# Nanobody changes against a Pseudomonas phage tail fiber protein

The target is a Pseudomonas phage tail fiber protein, possibly just one domain of it: MSKLTNYAETALTNHILGKAAYTMPTTVYLALFTADPTDNGTLTAEVPASRGYARQAITSTMSTSSGGSTSQNAADINFGPCVTTSWGTVTHIGIVDSATIGAGNLLFYGPVTASKAVAVGDSLRFAPNNLTVSID

The starting nanobody, numbered sequentially along its chain: EVQLVESGGGLVQAGGSLRLSCAASGFTFSIEDMTWYRQAPGKEREWVAAIDSDGRTAYADSVKGRFTISRDNSKNTVYLQMNSLKPEDTAVYYCNVDEELESGRFSTYWGQGTQVTVSS

Predicted complex (target, then binder):
């Protein structure tokens, strides 16, 4: 996952060029989407909160990037179980700066390696090293 | 406009009971899934219980057997009956709905929350 949203690109570009400080989020969260959120950071295709879905905190799980390398999750990231109604087919993921579904800024986004339908009773797991984040 | 108003929170001793209510308006209540979440100080908001439009229910493991979610479509209200309360149930409890805009796309709404405090 290496795509930044317009929000993140603007914030980081201005920060690097000395135009405006970007404040580091204390915690960032992995979010699941059933359609491409795009560089506009559209949240309406996120899995809805009413189905046992919650964004998962990843700041403590992701490795520190060094030497221009990537960051990967060092432990499981688990979503679910899905309850009441299916989540649909998860096609995309994103990194958001708020735990509250429907709120926050999307920072990173991208397609999953393989789309996954998540039915009632299912969970979705990212095993160690299955979430890769980089800026190219 | 969508509005969700929680009530029924308060201070209760461990082992006690509370019944939370969430009055809903501004959407077609009878077709939407309704959910309770809670957030303890310094913790992330966590899912507690859900009820779908057909009345099927689901619960987080930490509350199974103690909490019961129900709905009354004639009053546009969802309830959370909380029995055998423990100090770890202390949190702000939030009612939630995800209004479907079109297939696969939602606007997410939260109530203001109601405080539940369980003393030992």

All structures here are modelled, so every effect on binding is a prediction and not a measurement.

## CDR3 at the target's Pro48–Ser50 loop

The first mutant carries D98H and T108N in the binder's CDR3. Asp98 rests against target Pro48 and Ala49 and hydrogen-bonds to Ala49 and Ser50, while Thr108 touches target Ile101. Computed binding goes up, and this becomes the baseline. His98 keeps Pro48 and hydrogen bonds to both residues. Asn108 keeps Ile101 and adds a hydrogen bond to the Ala49 backbone, which its longer, amide-tipped side chain may reach more easily. Binder Tyr37 also moves a backbone hydrogen bond from Ala49 to Ser50, and neither change can claim the gain alone.

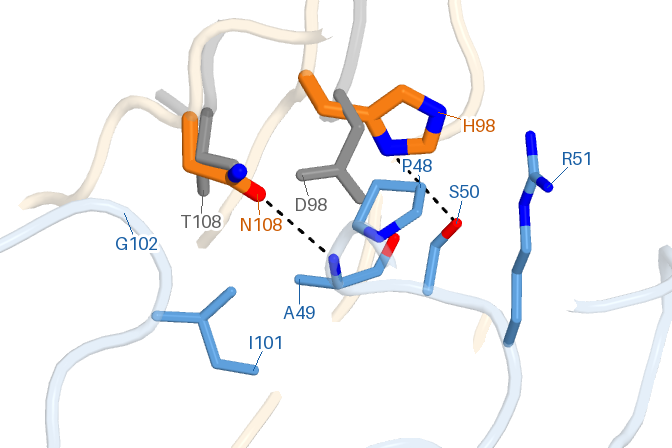
D98H and T108N near target Pro48, Ala49, Ser50 and Ile101, with old side chains gray, new ones orange and target residues blue. Only one of the repeated predictions is pictured each time, with dashes for its possible hydrogen bonds; some don't hold up in repeat predictions, and the text doesn't count them.

Next come N96G and F106M. Binder Asn96 touches target Ala49, and Phe106 lies against Pro48 while sharing a backbone-to-backbone hydrogen bond with Thr44. Predicted affinity decreases sharply, so the baseline stays. The mutant cannot be placed reliably on the target. Glycine may loosen the base of CDR3, and flexible methionine may cover proline less well than a flat ring does.

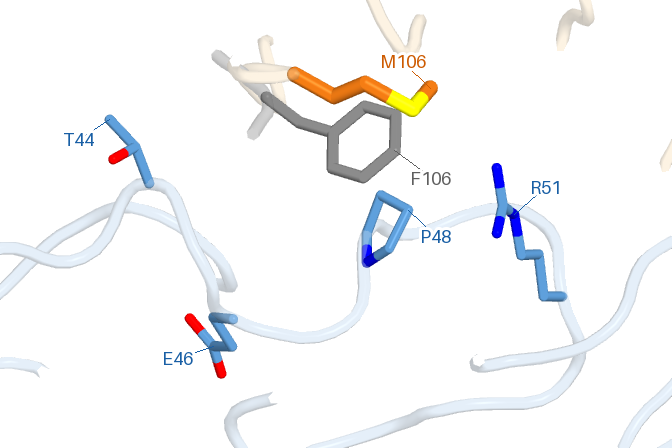
F106M laid onto the baseline pose, near target Thr44, Pro48 and Arg51.

## CDR2 and the flanks of CDR3

A58G and L101P change a CDR2 alanine that grazes target Thr84 and a CDR3 leucine that leans on target Thr44. The pair is predicted to destabilize the complex severely and is dropped. No dependable binding position emerges. The lost contacts are modest, so a proline-induced bend in CDR3 could matter more.

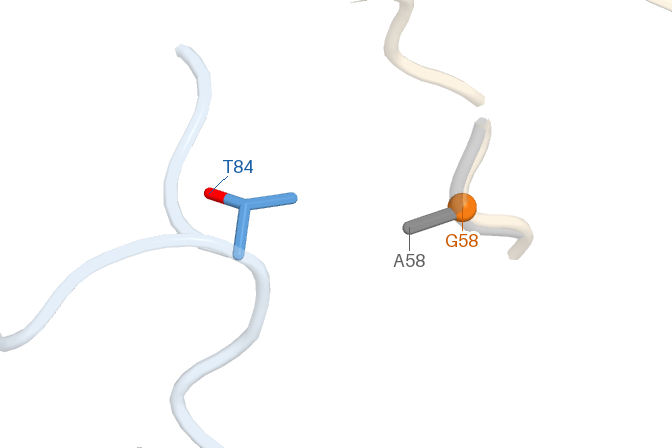
A58G superimposed on the baseline pose, beside target Thr84.

G104Y is paired with F106N. Binder Gly104 only skims target Thr34, Thr44 and Ala45, next to where Phe106 meets Thr44 and Pro48. The modelled interaction gets much weaker, and neither change is kept. The nanobody's placement becomes uncertain. Tyrosine may crowd a turn that needs glycine's flexibility, while small, polar asparagine offers Pro48 little nonpolar surface.

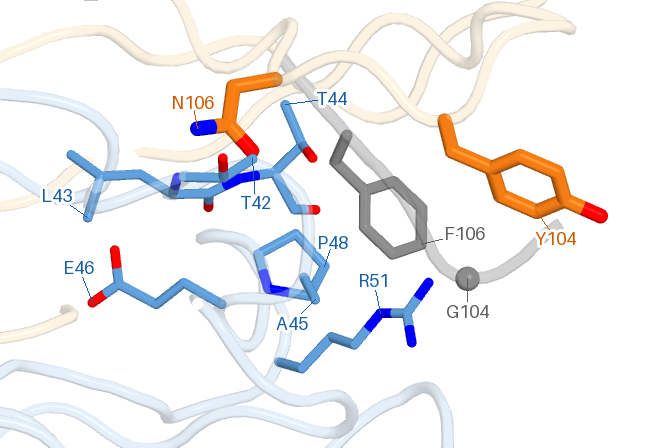
G104Y and F106N overlaid on the baseline pose, near target Thr44, Ala45, Pro48 and Arg51.

The following mutant combines N96P and S107A. Binder Asn96 sits against target Ala49, and Ser107 has no lasting target contact. Predicted affinity increases greatly, making this the baseline. Pro96 still touches Ala49, Ala107 stays clear of the target, and binder Leu101 eases off Thr44, so the contacts do not explain the gain. Proline might stiffen the base of CDR3 and suit Ala49's methyl group, but Ala107 could contribute too.

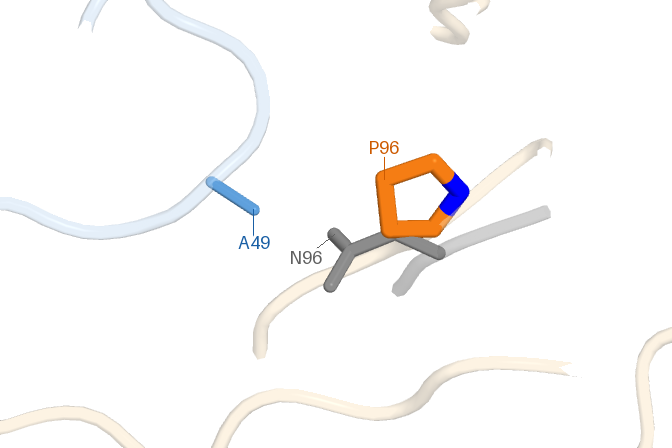
N96P beside target Ala49.

P96N and R105E alter the binder proline on target Ala49 and an arginine that hydrogen-bonds to Thr44 and lies along Thr44 and Ala45. Computed binding goes down steeply, and the baseline holds. The model settles on no arrangement. Earlier designs with Asn96 have a well-defined one, which casts suspicion on Glu105: it is shorter than arginine, oppositely charged and unable to donate a side-chain hydrogen bond.

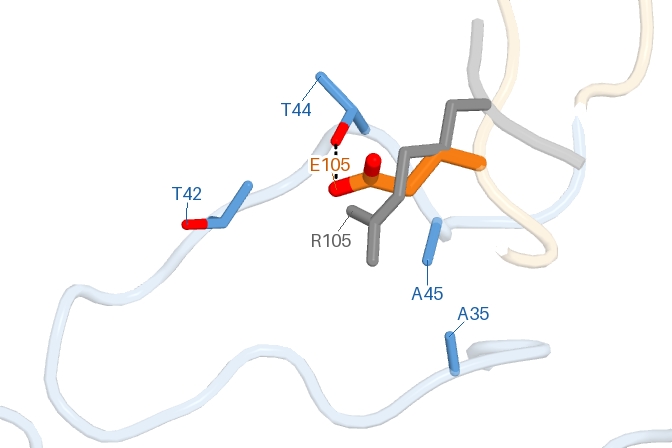
R105E near target Ala35, Thr42, Thr44 and Ala45.

With T35S and G104M, the positions in play are CDR1's Thr35, against target Ser50, and Gly104, which brushes Thr34, Thr44 and Ala45. This is predicted to diminish binding greatly and is set aside. No trustworthy placement remains. Serine lacks threonine's methyl group, and methionine, like tyrosine earlier, may be too bulky at 104.

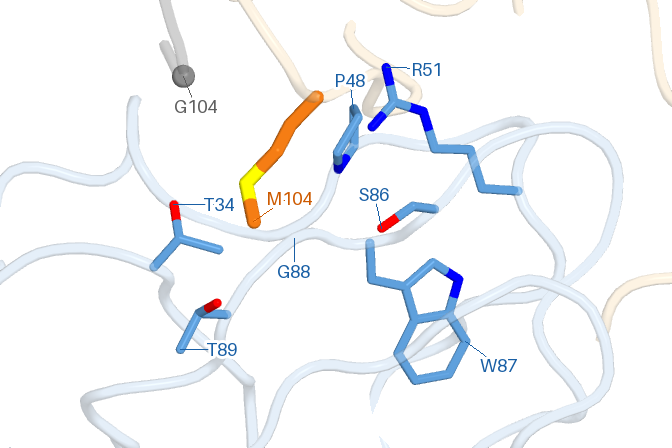
G104M laid onto the baseline pose, near target Thr34, Pro48, Arg51 and Trp87.

## Binder contacts from target Thr44 to Ser50

R105K comes with N108H. Binder Arg105 engages target Thr44 and Ala45, while Asn108 touches Ala49 and Ile101 and hydrogen-bonds to the Ala49 backbone. Predicted affinity decreases by a wide margin, leaving the baseline in place. His108 retains those contacts and adds Pro48 and Gly102, and binder Asp33 gains hydrogen bonds to Thr84 and Thr85. Lys105 still touches Thr44 but loses the hydrogen bond and the Ala45 contact. Positive charge alone may not replace arginine's broad guanidinium group, though His108 could share the blame. Either way, extra contacts do not guarantee a better prediction.

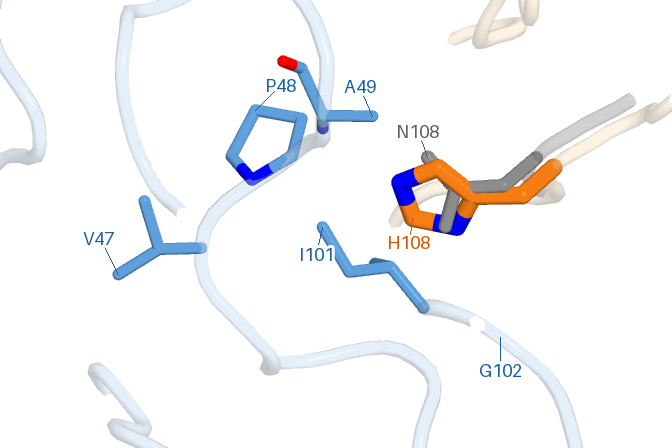
N108H among target Pro48, Ala49, Ile101 and Gly102.

T35Q and F106N replace the binder threonine on target Ser50 and the ring on Pro48. The modelled interaction gets far weaker, so both are discarded. Where the nanobody sits is now unclear. Glutamine may be too long for position 35, but F106N appears in an earlier large loss and could be enough by itself.

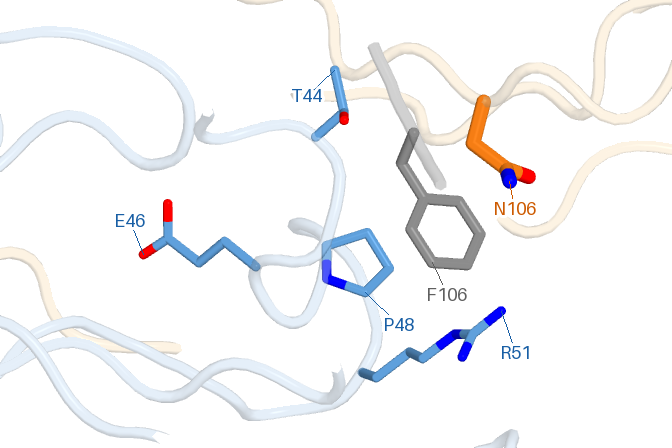
F106N overlaid on the baseline pose, near target Thr44, Glu46, Pro48 and Arg51.

H98M and F106Q change binder His98 and Phe106, both resting on target Pro48 in this baseline. Together they are predicted to destabilize the complex strongly, and the baseline is unchanged. The model finds no convincing fit. Aromatic rings often stack well on proline, and flexible chains may be poor substitutes, although the starting design does manage with Asp98.

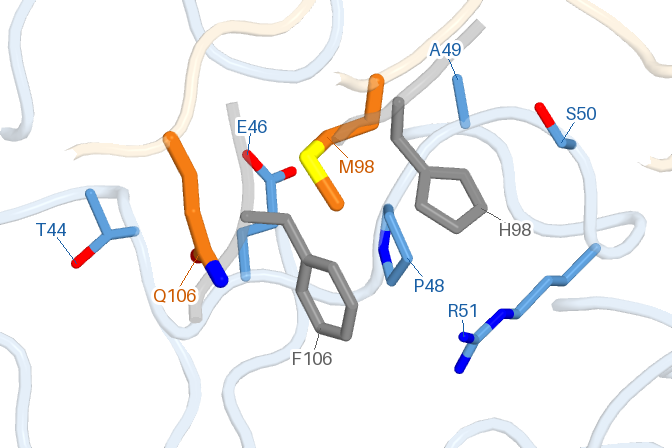
H98M and F106Q placed on the baseline pose, around target Pro48, Ala49, Ser50 and Arg51.

In L101G with R105Y, binder Leu101 now only grazes target Thr44, whereas Arg105 hydrogen-bonds to it and touches Ala45. Computed binding goes far down, and the mutant is left behind. Its position on the target is unresolved. Stiff tyrosine may not follow arginine's path along the surface, and glycine could slacken the loop.

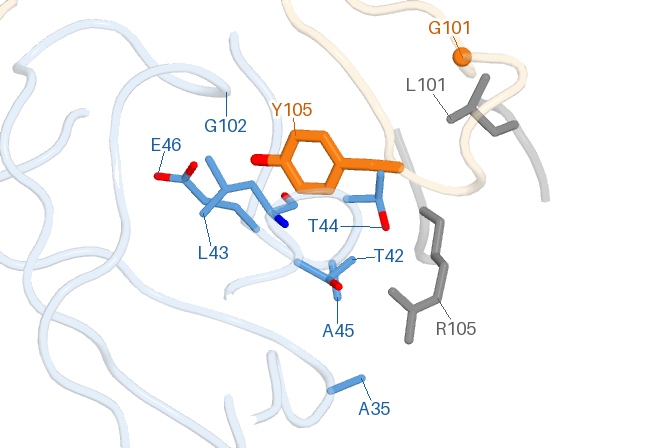
L101G and R105Y superimposed on the baseline pose, near target Thr42, Thr44 and Ala45.

E102S and R105G pair a binder glutamate lacking any persistent target contact with the arginine on Thr44 and Ala45. Predicted affinity decreases heavily, and neither is carried forward. No reliable complex forms in the model. Losing arginine's whole side chain is the likelier cause, though Glu102 might help shape CDR3.

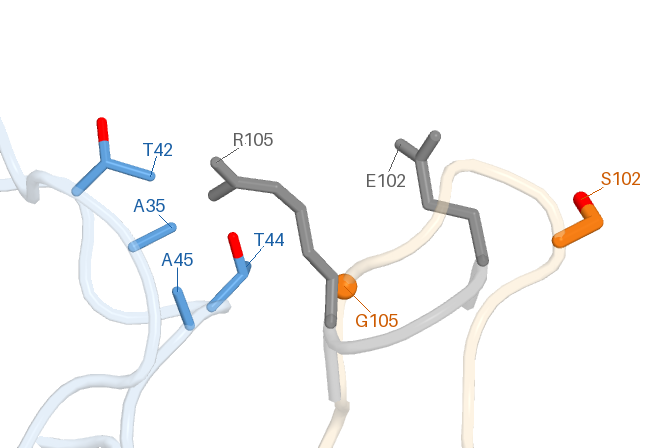
E102S and R105G laid onto the baseline pose, near target Ala35, Thr42, Thr44 and Ala45.

## The CDR3 segment from Arg105 to Asn108

R105G with F106Y changes neighboring binder residues that both hydrogen-bond to target Thr44 and that touch Ala45 and Pro48, respectively. The combination is predicted to diminish binding drastically, so the baseline stands. The placement is again doubtful. Tyrosine preserves the ring, but R105G accompanies a large loss elsewhere too, so this says little about the added hydroxyl.

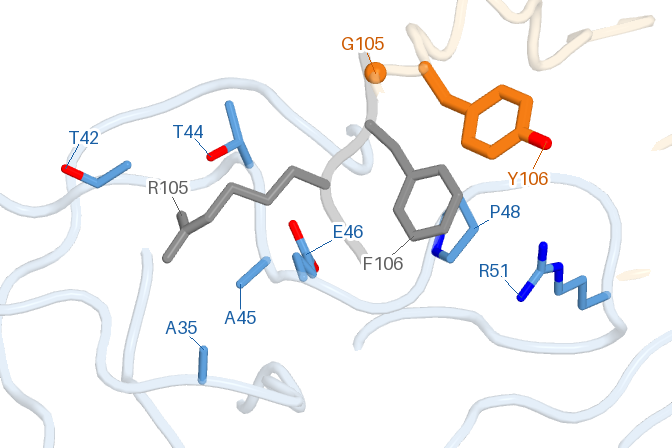
R105G and F106Y overlaid on the baseline pose, near target Thr44, Ala45, Pro48 and Arg51.

R105T and F106V alter the same binder pair, which spans target Thr44, Ala45 and Pro48. The modelled interaction gets considerably weaker, and the changes are dropped. The model cannot seat this mutant with any certainty. Both replacements are short and beta-branched, so they probably fall short of the surfaces that arginine and phenylalanine cover.

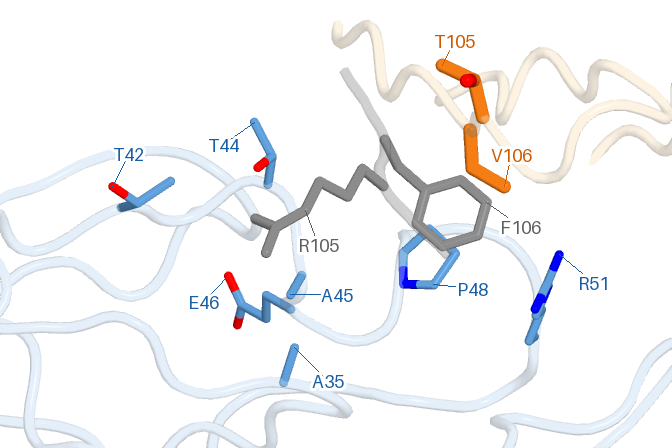
R105T and F106V placed on the baseline pose, near target Thr44, Ala45, Pro48 and Arg51.

R105E and N108T change binder Arg105, on target Thr44 and Ala45, and Asn108, on Ala49 and Ile101. Computed binding goes down sharply, and the baseline remains. No clear binding position survives. Thr108 probably gives up the Ala49 hydrogen bond, but the starting design tolerates it, so Glu105 is again the main suspect.

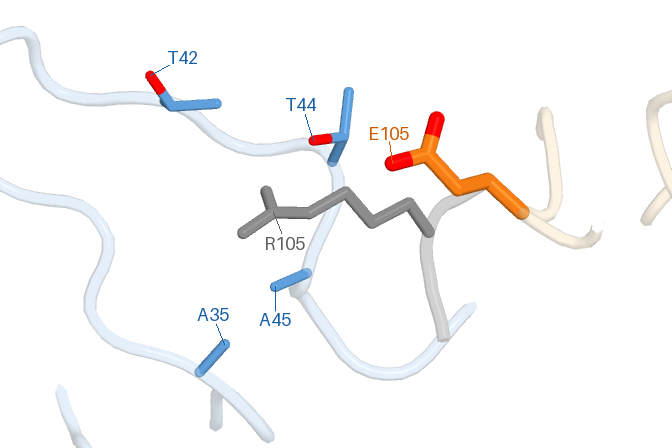
R105E superimposed on the baseline pose, near target Ala35, Thr42, Thr44 and Ala45.

## The whole interface

The best design carries N96P, D98H, S107A and T108N. Its predicted affinity is far above the starting design's, and its interface is modelled with confidence: EVQLVESGGGLVQAGGSLRLSCAASGFTFSIEDMTWYRQAPGKEREWVAAIDSDGRTAYADSVKGRFTISRDNSKNTVYLQMNSLKPEDTAVYYCPVHEELESGRFANYWGQGTQVTVSS

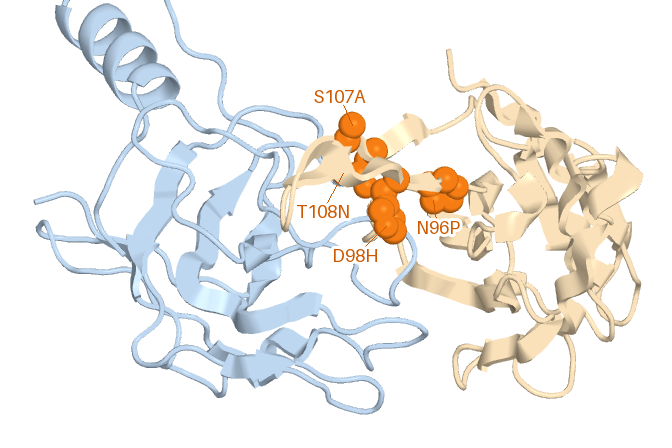
The final complex, with the target pale blue, the binder pale orange and side chains that differ from the start as orange spheres.

The predictions favor a binder that wraps the target's Pro48–Ser50 loop. That means rings against Pro48 (binder His98 and Phe106), compact residues against Ala49 and Ser50 (Pro96 and Thr35), and a hydrogen-bond donor for the Ala49 backbone (Asn108). At target Thr44 and Ala45, they favor arginine's reach and hydrogen bonding at binder position 105, beside the backbone bond from Phe106.

Large side chains in the binder's framework, never varied here, supply much of the rest. Tyr37 and Trp110 meet target Ala49 and Ile101 and form backbone hydrogen bonds, Trp47 covers Gly52 and Val83, and Arg45 hydrogen-bonds to Thr100.

The predictions argue most consistently against replacing Arg105, even with lysine, or Phe106. With less evidence, they also disfavor bulk at 104, resizing Thr35, and glycine or proline at 101. Every mutant carries two changes, so these preferences for individual positions remain inferences.